# Redesigning a nanobody against a Cro/Cl family regulator

The target is a Cro/Cl family transcriptional regulator from Pseudomonas.

Target sequence: MSLGARLKSERLRLGLSQSAVGSIGGIEVNAQGRYESGIRVPRADYLAAVAKAGVDILFVITGERSQNGNADSAKAVEALDSATECLEKAKELIH

Starting nanobody, numbered sequentially along the chain: QVQLQESGGGLVQAGGSLRLSCAASGSISSIRSMGWYRQAPGKEREFVATILRRGNAAYADSVKGRFTISRDNAKNTVYLQMNSLKPEDTAVYYCAVARLSYGDEDELYHYWGQGTQVTVSS

Computed backbone of the complex, before any changes:
């Protein structure tokens, strides 16, 4: 995965819109999309700001997750969220 | 299917405070974030604050230090405490919750409240 794709993955994991994570990072409208598409490389000050919101900037920069416990927990939470959404959708269809 | 009920808006003098509330009901177990956006007349809706699944908060630069977001998990309610209000904070404030879109598209789906007016007079 590219750096931009990993940044998008982290944004979605946290449930943040492009405008939200861009605002958190102190960047202009549409600049977040340019980071995610790889047109521009994120600046260090942006990365420091979004790290405070829980973006794993080691993963974004290198592809490797920080501390193994955090990476495992994030994957487990994401899997549970997806399964929960599937179950809720199925319940709606039955009733 | 998430229903959102906002309250707490109104008119306040500059320097004053307001507290907004947003109660969520329905299919709430899949929500990844709950937060607030605002839209002033003639402007695009902008991010204000969010509270993430782990309970940590994130803020737009324009409100940092003045606004505080918090959550009561037992009531599925998020609050926005707005202090040191300025006339430029005048907007309709929308509660928003986000979940991951179901399917093979990697996108968010947002549920929006109806909005509550906040007016800050000088």
């Amino acid at each position: 995965m590219s750096l931009g794709a990993r940044l998008k993955s982290e944004r979605l994991r946290l449930g943040l819109s492009q405008s939200a994570v861009g605002s958190i990072g102190g960047i202009e409208v549409n600049a977040q999309g340019r980071y995610e598409s790889g047109i521009r490389v994120p600046r260090a000050d942006y990365l420091a700001a979004v790290a405070k919101a829980g973006v794993d900037i080691l993963f974004v920069i290198t592809g490797e997750r920080s501390q193994n416990g955090n990476a495992d927990s994030a994957k487990a939470v994401e899997a549970l969220d997806s399964a929960t959404e599937c179950l809720e959708k199925a319940k709606e269809l039955i009733h | 299917q998430v229903q959102l009920q906002e309250s707490g808006g109104g008119l306040v003098q500059a320097g004053g405070s307001l507290r907004l509330s947003c109660a969520a009901s329905g299919s709430i177990s899949s929500i990844r974030s709950m937060g607030w956006y605002r839209q002033a007349p003639g402007k695009e809706r902008e991010f204000v604050a969010t509270i993430l699944r782990r309970g940590n908060a994130a803020y737009a630069d324009s409100v940092k230090g003045r606004f505080t977001i918090s959550r009561d998990n037992a009531k599925n309610t998020v609050y926005l405490q707005m202090n040191s209000l300025k006339p430029e904070d005048t907007a309709v404030y929308y509660c928003a919750v986000a979940r991951l879109s179901y399917g093979d598209e990697d996108e968010l789906y947002h549920y929006w409240g109806q909005g509550t007016q906040v007016t800050v007079s000088s």

Every structure and binding effect described here is computed rather than measured.

## 1. S30A and N56D

Does the S30A, N56D variant bind more tightly or more loosely than the starting design, our initial reference?

Prediction: More loosely. In the reference, Ser30 in CDR1 rests against target Glu85, and Asn56 in CDR2 hydrogen-bonds to the backbone of target Ala53. The variant has no reliable placement. Aspartate cannot donate a side-chain hydrogen bond as asparagine can, which may matter, but either substitution could be responsible. Neither is kept.

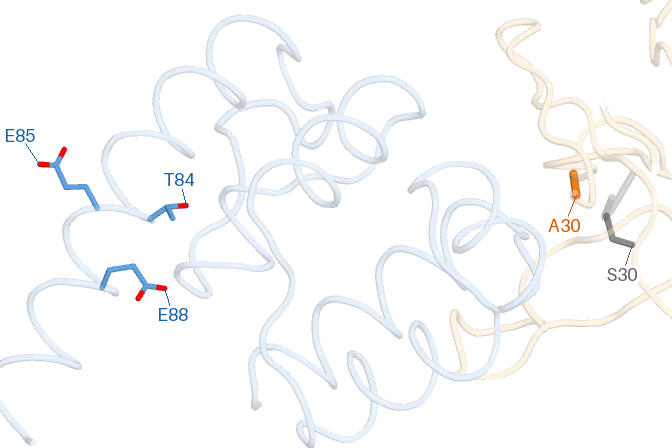
S30A beside target Thr84, Glu85 and Glu88, with the old side chain gray, the new one orange and target residues blue. Throughout, dashed lines are the polar contacts of just the one model drawn; the text goes by what most predictions agree on, which may be fewer bonds.

## 2. S29G and R53P

Do S29G and R53P strengthen the nanobody's hold?

Prediction: No, binding weakens, and the reference stands. The binder's Ser29 hydrogen-bonds to target Glu88, and its Arg53 forms a salt bridge with target Asp81. Glycine and proline lack the groups for those interactions and may also reshape their loops, though the variant's position is too uncertain to tell.

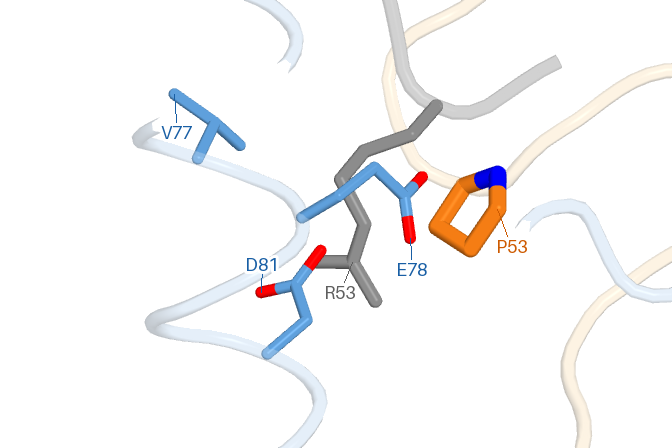
R53P near target Val77, Glu78 and Asp81.

## 3. R32L and M34T

Do R32L and M34T damage binding?

Prediction: They don't; binding improves greatly, and this variant becomes the reference. In CDR1, Arg32 hydrogen-bonds to the backbone of target Leu12, whereas Leu32 lies against target Gly15. Glycine leaves its backbone exposed, plausibly offering a good surface for leucine to cover. Binder residue 34 makes no lasting contact as methionine or threonine, but could contribute indirectly.

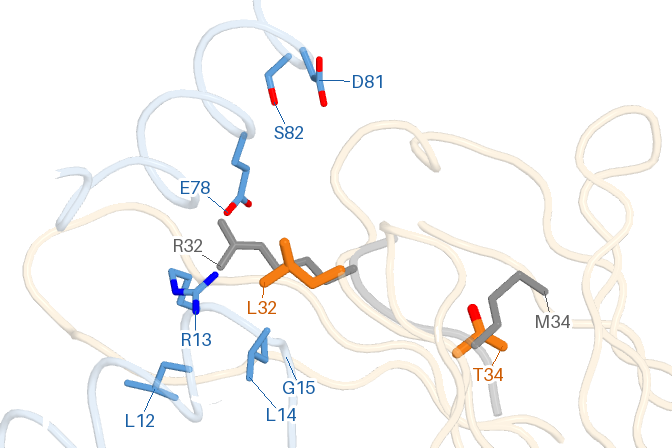
R32L and M34T with target Leu12 through Gly15, Glu78, Asp81 and Ser82.

## 4. S29Y, L100Q and H110Y

Compared with the reference, has binding improved with S29Y, L100Q and H110Y?

Prediction: No, it has declined, so all are dropped. The nanobody shifts, and in CDR3, Tyr110 presses against target Ser17 and hydrogen-bonds to its backbone, where His110 only grazes it. However, Gln100 gives up Leu100's packing against target Leu12, a hydrophobic loss that may outweigh the gain. Binder position 29 has no stable contact in either design.

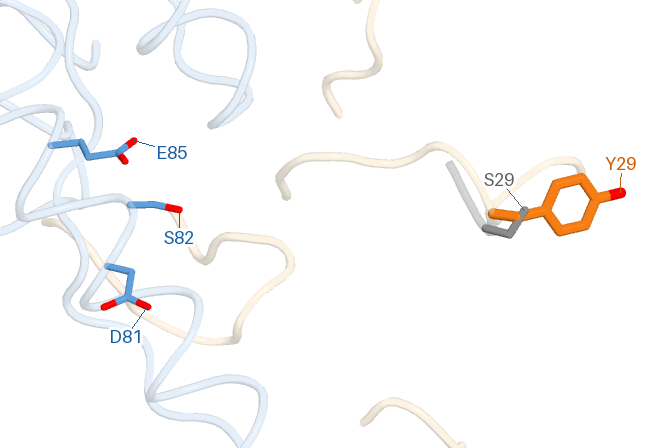
S29Y near target Asp81, Ser82 and Glu85.

## 5. R53H and A98L

Is binding tighter or looser with R53H and A98L?

Prediction: Much looser, leaving the reference unchanged. The binder's Arg53 no longer has a steady partner in the reference, while Ala98 in CDR3 just reaches target Gly15. Leucine may be too bulky there, but without a dependable model of the variant complex, crowding remains a guess.

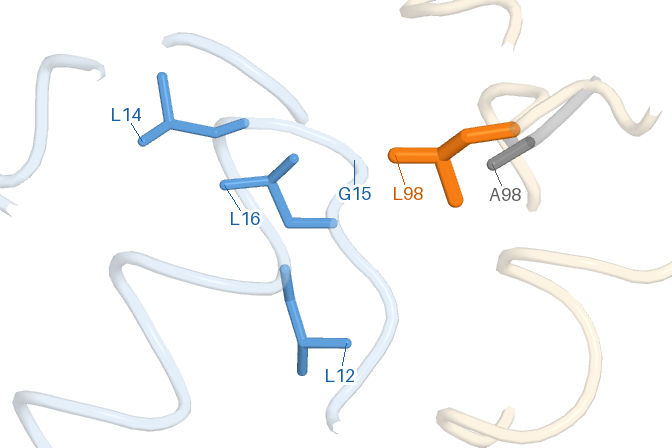
A98L overlaid on the earlier pose, with target Leu12, Leu14, Gly15 and Leu16.

## 6. N56L and D106T

Do N56L and D106T give the binder a firmer grip?

Prediction: No, binding stays roughly where it was, and neither is adopted. In CDR2, Leu56 trades asparagine's hydrogen bond to the target's Ala53 backbone for packing against that residue. In CDR3, Asp106 skims target Lys8 and Leu12, while Thr106 makes a backbone hydrogen bond to that lysine. The changes may each be neutral or may cancel.

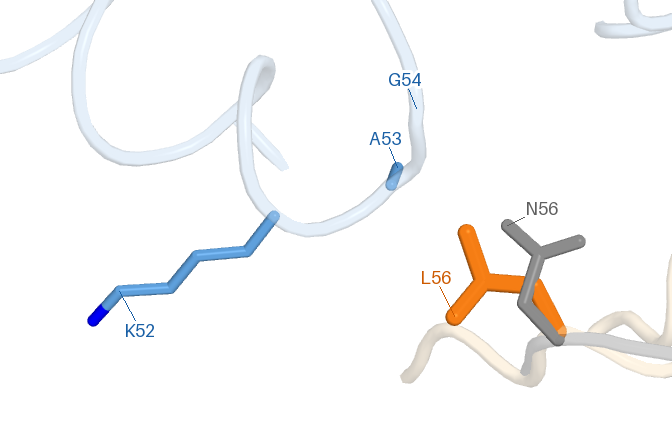
N56L beside target Lys52, Ala53 and Gly54, with the old binder overlaid on the new pose.

## 7. R53F and L108F

Do R53F and L108F harm binding?

Prediction: They do; binding suffers badly, and both are discarded. Leu108 in CDR3 nestles against target Leu12, Gly15 and Leu16, while the binder's Arg53 has no persistent contact. The variant cannot be placed with confidence. Phenylalanine is still hydrophobic, so its larger, flatter shape may be the difficulty, although R53F could share the blame.

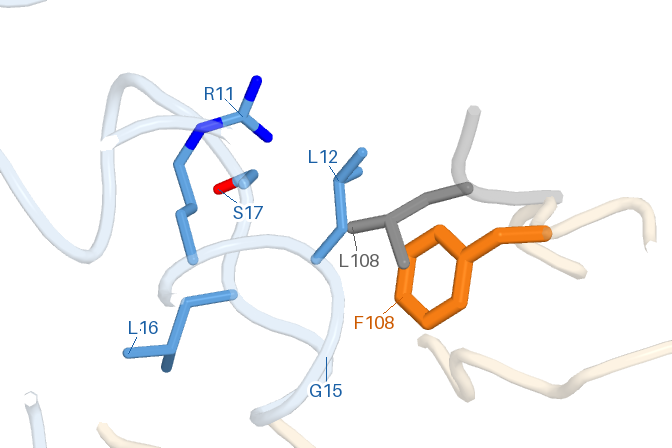
L108F overlaid on the earlier pose, near target Leu12, Gly15 and Leu16.

## 8. S30A and L32F

Does the S30A, L32F variant improve on the reference?

Prediction: No, binding declines sharply, and the reference stays. The binder's Ser30 has no regular contact at this stage, so suspicion falls on replacing Leu32, which covers target Gly15. A rigid ring may fit poorly against that backbone, but no trustworthy arrangement emerges to confirm it.

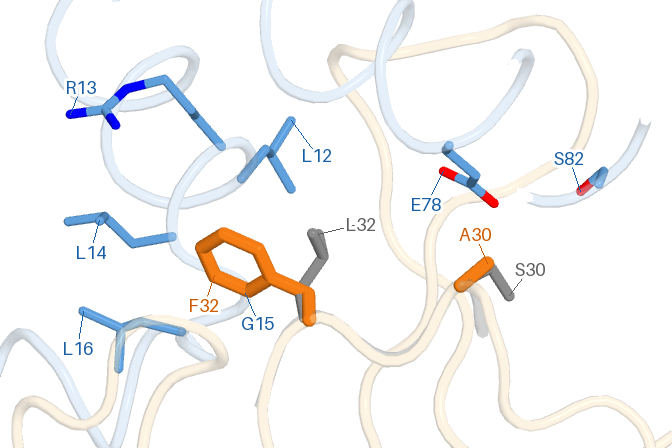
L32F and S30A overlaid on the earlier pose, with target Leu12 through Leu16, Glu78 and Ser82.

## 9. D106E and E107V

With D106E and E107V, does the nanobody bind more tightly or more loosely?

Prediction: Far more loosely, so neither carries forward. Glu107 in CDR3 forms a salt bridge with target Lys8, whereas Val107 merely brushes target Leu12. Binder position 106 also loses its faint contact with the lysine, keeping only a light touch on the leucine. Losing the charge pair is the likeliest cause, and the neighboring glutamate does not restore it.

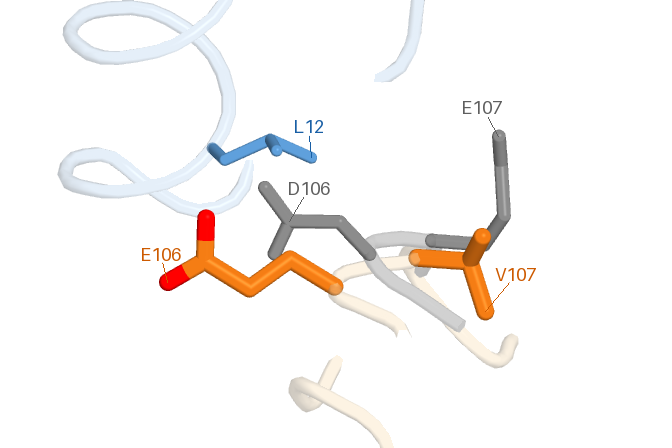
D106E and E107V near target Leu12, with the old binder overlaid on the new pose.

## 10. L32D and A98N

Do L32D and A98N strengthen binding?

Prediction: No, it gets much weaker, and both are rejected. The binder's Leu32 sits against target Gly15, which its Ala98 also lightly touches. The variant finds no convincing docking position. Burying charged or polar groups here would probably strip away their water without supplying replacement hydrogen bonds.

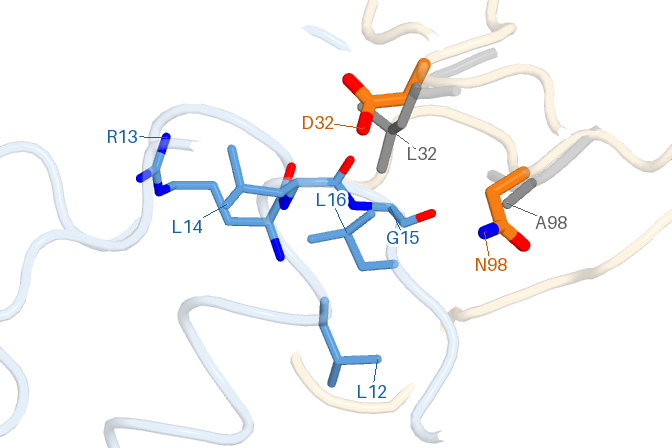
L32D and A98N overlaid on the earlier pose, beside target Leu12 through Leu16.

## 11. N56L, A58L and Y109L

Is binding damaged by N56L, A58L and Y109L?

Prediction: It isn't; binding improves, making this the new reference. The nanobody shifts, and in CDR2, Leu58 reaches target Leu16 and Ala53 as well as Ile24, alanine's existing partner. Leu56 again swaps a hydrogen bond for packing on target Ala53, while binder position 109 stays without a steady contact.

Since N56L appears in the neutral variant 6, fuller coverage of this hydrophobic patch by Leu58 is an attractive explanation, though it is not tested alone.

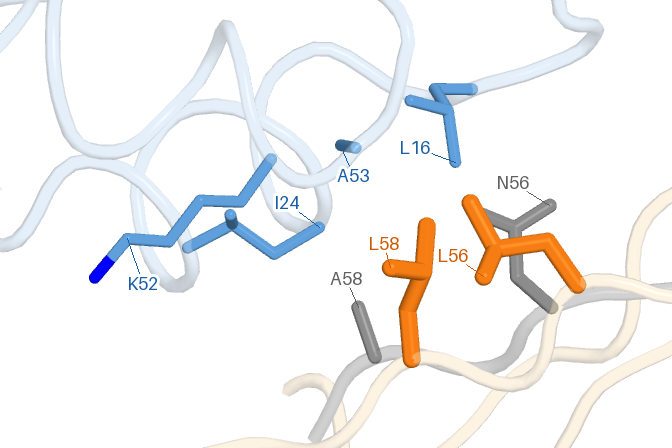
A58L and N56L with target Leu16, Ile24, Lys52 and Ala53.

## 12. L32S and H110N

Has binding improved in the L32S, H110N variant?

Prediction: No, it has fallen steeply, and the reference holds. The binder's Ser32 only skims target Leu14 and Gly15, and Asn110 loses histidine's slight contact with target Ser17. Elsewhere, binder Leu100 leaves target Leu12, and binder Asp106 loses a backbone hydrogen bond to target Lys8. The smaller polar side chains may unsettle CDR3 more widely.

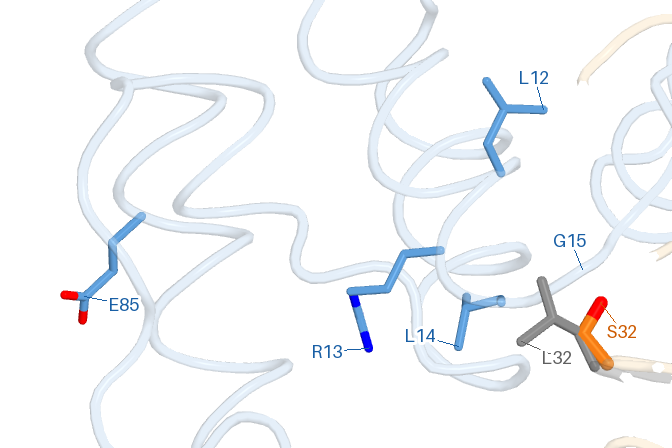
L32S with target Leu12 through Gly15 and Glu85.

## 13. S33Q and L58E

Do S33Q and L58E make binding tighter or looser?

Prediction: Far looser; neither is retained. Ser33 in CDR1 hydrogen-bonds to the backbone of target Gly15, and binder Leu58 covers target Leu16, Ile24 and Ala53. Glutamine may be too long for the first job, and glutamate brings charge to a nonpolar patch. Both are inferences, as the variant's placement is unresolved.

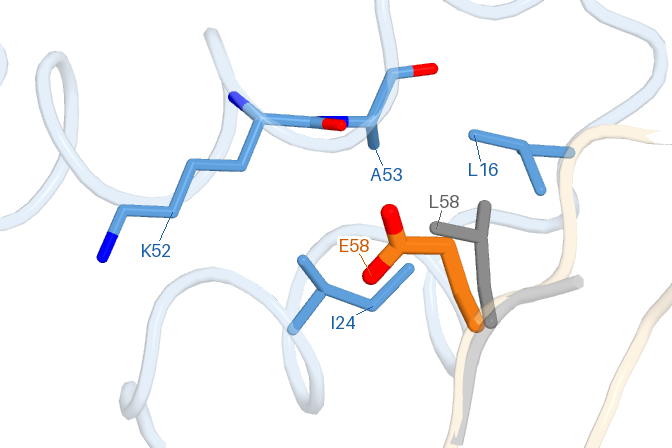
L58E overlaid on the earlier pose, with target Leu16, Ile24, Lys52 and Ala53.

## 14. R54S and H110F

Do R54S and H110F strengthen the hold on the target?

Prediction: Yes, binding strengthens, and both join the reference. Phe110 in CDR3 settles against target Ser17, which histidine scarcely reaches. Tyrosine packs there too in variant 4, suggesting that a six-membered ring suits this spot despite that variant's overall decline. Binder position 54 has no consistent contact before or after, though removing its charge could matter.

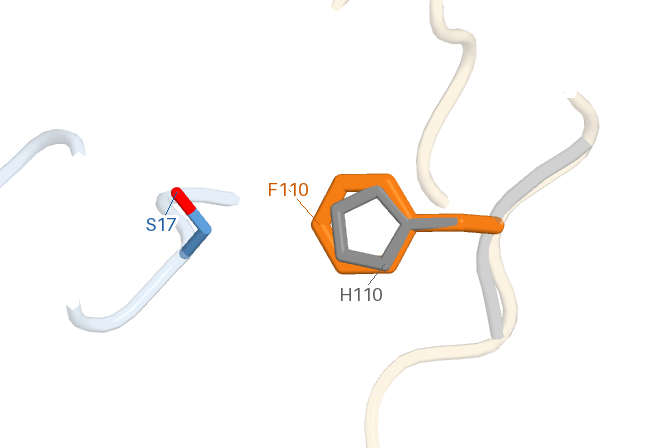
H110F beside target Ser17.

## 15. L52M and L56N

Do L52M and L56N impair binding?

Prediction: They do, severely, and both are set aside. In CDR2, Leu52 lies against target Leu14 and Leu16, and Leu56 against target Ala53. The variant has no well-defined binding position. Earlier references dock with Asn56, which casts suspicion on the more flexible methionine, although Leu56 may matter more now that Leu58 is nearby.

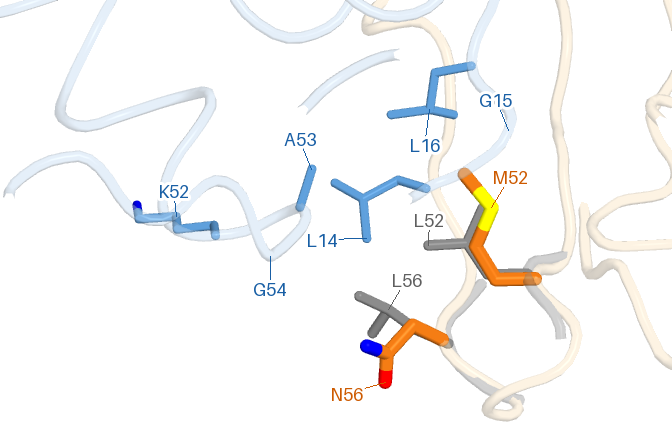
L52M and L56N overlaid on the earlier pose, near target Leu14, Leu16 and Ala53.

## 16. S33N, E105R and L108A

Does the variant with S33N, E105R and L108A bind better than the reference?

Prediction: No, it binds far worse and is dropped. The binder's Ala108 keeps only a trace of contact with target Leu12, Arg105 loses glutamate's light touch there, and binder Leu52 parts from target Leu16.

Meanwhile, binder Asn33 hydrogen-bonds to the backbone of target Leu14 as well as Gly15, and framework Phe47 gains a backbone hydrogen bond to target Ser19. These additions apparently cannot repay the lost hydrophobic packing.

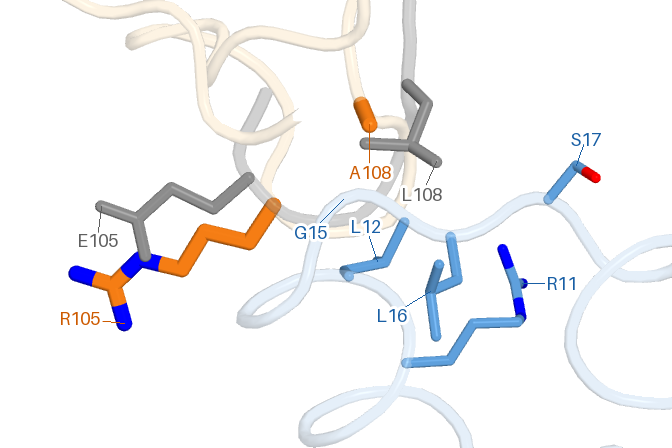
L108A and E105R near target Arg11, Leu12, Gly15 and Leu16.

## 17. L52F, L108I and F110L

Is the L52F, L108I, F110L variant a tighter or a looser binder?

Prediction: A much looser one, so the reference remains. The substitutions alter binder side chains that meet target Leu12 and Leu14 through Ser17, and no credible complex results. Every replacement is hydrophobic, suggesting that shape matters as well as greasiness, though the individual effects cannot be separated.

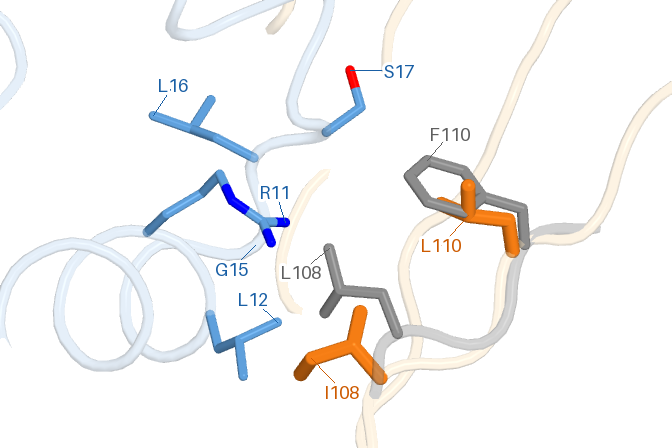
L108I and F110L overlaid on the earlier pose, near target Leu12, Gly15, Leu16 and Ser17.

## 18. S33T, L108N and F110Q

Do S33T, L108N and F110Q reinforce binding?

Prediction: No, it weakens greatly, and none is kept. The binder's Thr33 preserves the hydrogen bond to target Gly15 and adds packing there. But the nanobody shifts: Asn108 meets target Ser17 and Gln18 instead of Leu12, Gly15 and Leu16, and binder Gln110 loses the ring's contact with target Ser17. Polar amides seem poor substitutes for these nonpolar side chains.

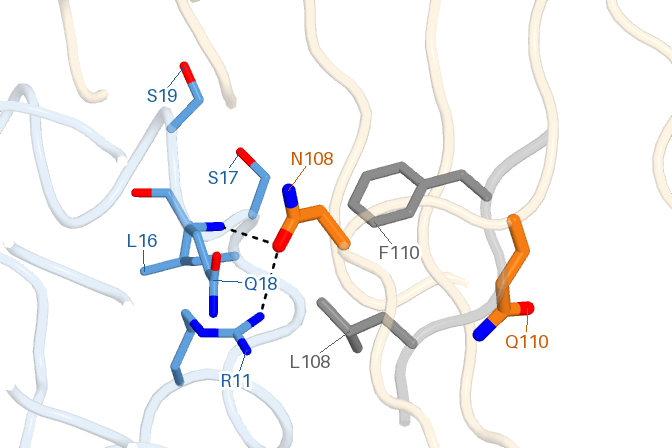
L108N and F110Q near target Leu16 through Ser19, with the old binder overlaid on the new pose.

## The resulting design

Variant 14 is the overall best, carrying R32L, M34T, R54S, N56L, A58L, Y109L and H110F. It is predicted to bind far better than the starting nanobody, with moderate confidence in the modelled interface.

Final sequence: QVQLQESGGGLVQAGGSLRLSCAASGSISSILSTGWYRQAPGKEREFVATILRSGLALYADSVKGRFTISRDNAKNTVYLQMNSLKPEDTAVYYCAVARLSYGDEDELLFYWGQGTQVTVSS

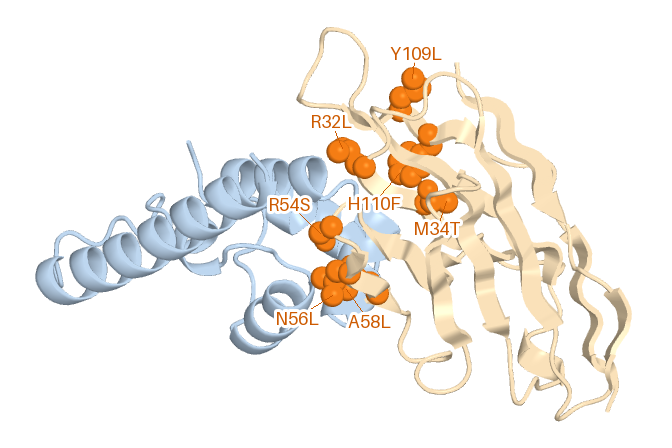
The final complex, with the target pale blue, the binder pale orange and side chains that differ from the start as orange spheres.

## What this target wants from a binder

The predictions favor close nonpolar packing around the target's Gly15 to Ser17 loop and the helices nearby. Leucines do much of the work: binder Leu32 covers target Gly15, Leu52 meets target Leu14 and Leu16, Leu100 meets target Leu12, and Leu108 spans target Leu12, Gly15 and Leu16. Binder Leu56 and Leu58 extend the coverage to target Ala53 and Ile24. Aromatic rings complete it, with binder Phe47 against target Ala20 and Ser23, and binder Phe110 against target Ser17.

The models also favor keeping a few small or polar binder residues: Ser33 bonded to the target's Gly15 backbone, Ala98 tucked beside that glycine, Tyr37 bonded to target Ser17, and probably Glu107, which pairs with target Lys8 in an earlier reference.

They argue against polar or charged replacements for the packing leucines, changes of size or shape at binder positions 32, 52 and 108, and extra bulk at 33 or 98. Every variant replacing binder Arg53 also fares worse, which the later contacts do not explain. Because substitutions always come in groups, each positional preference is an inference, but the predictions repeatedly favor well-fitted hydrophobic contact over hydrogen bonds gained at its expense.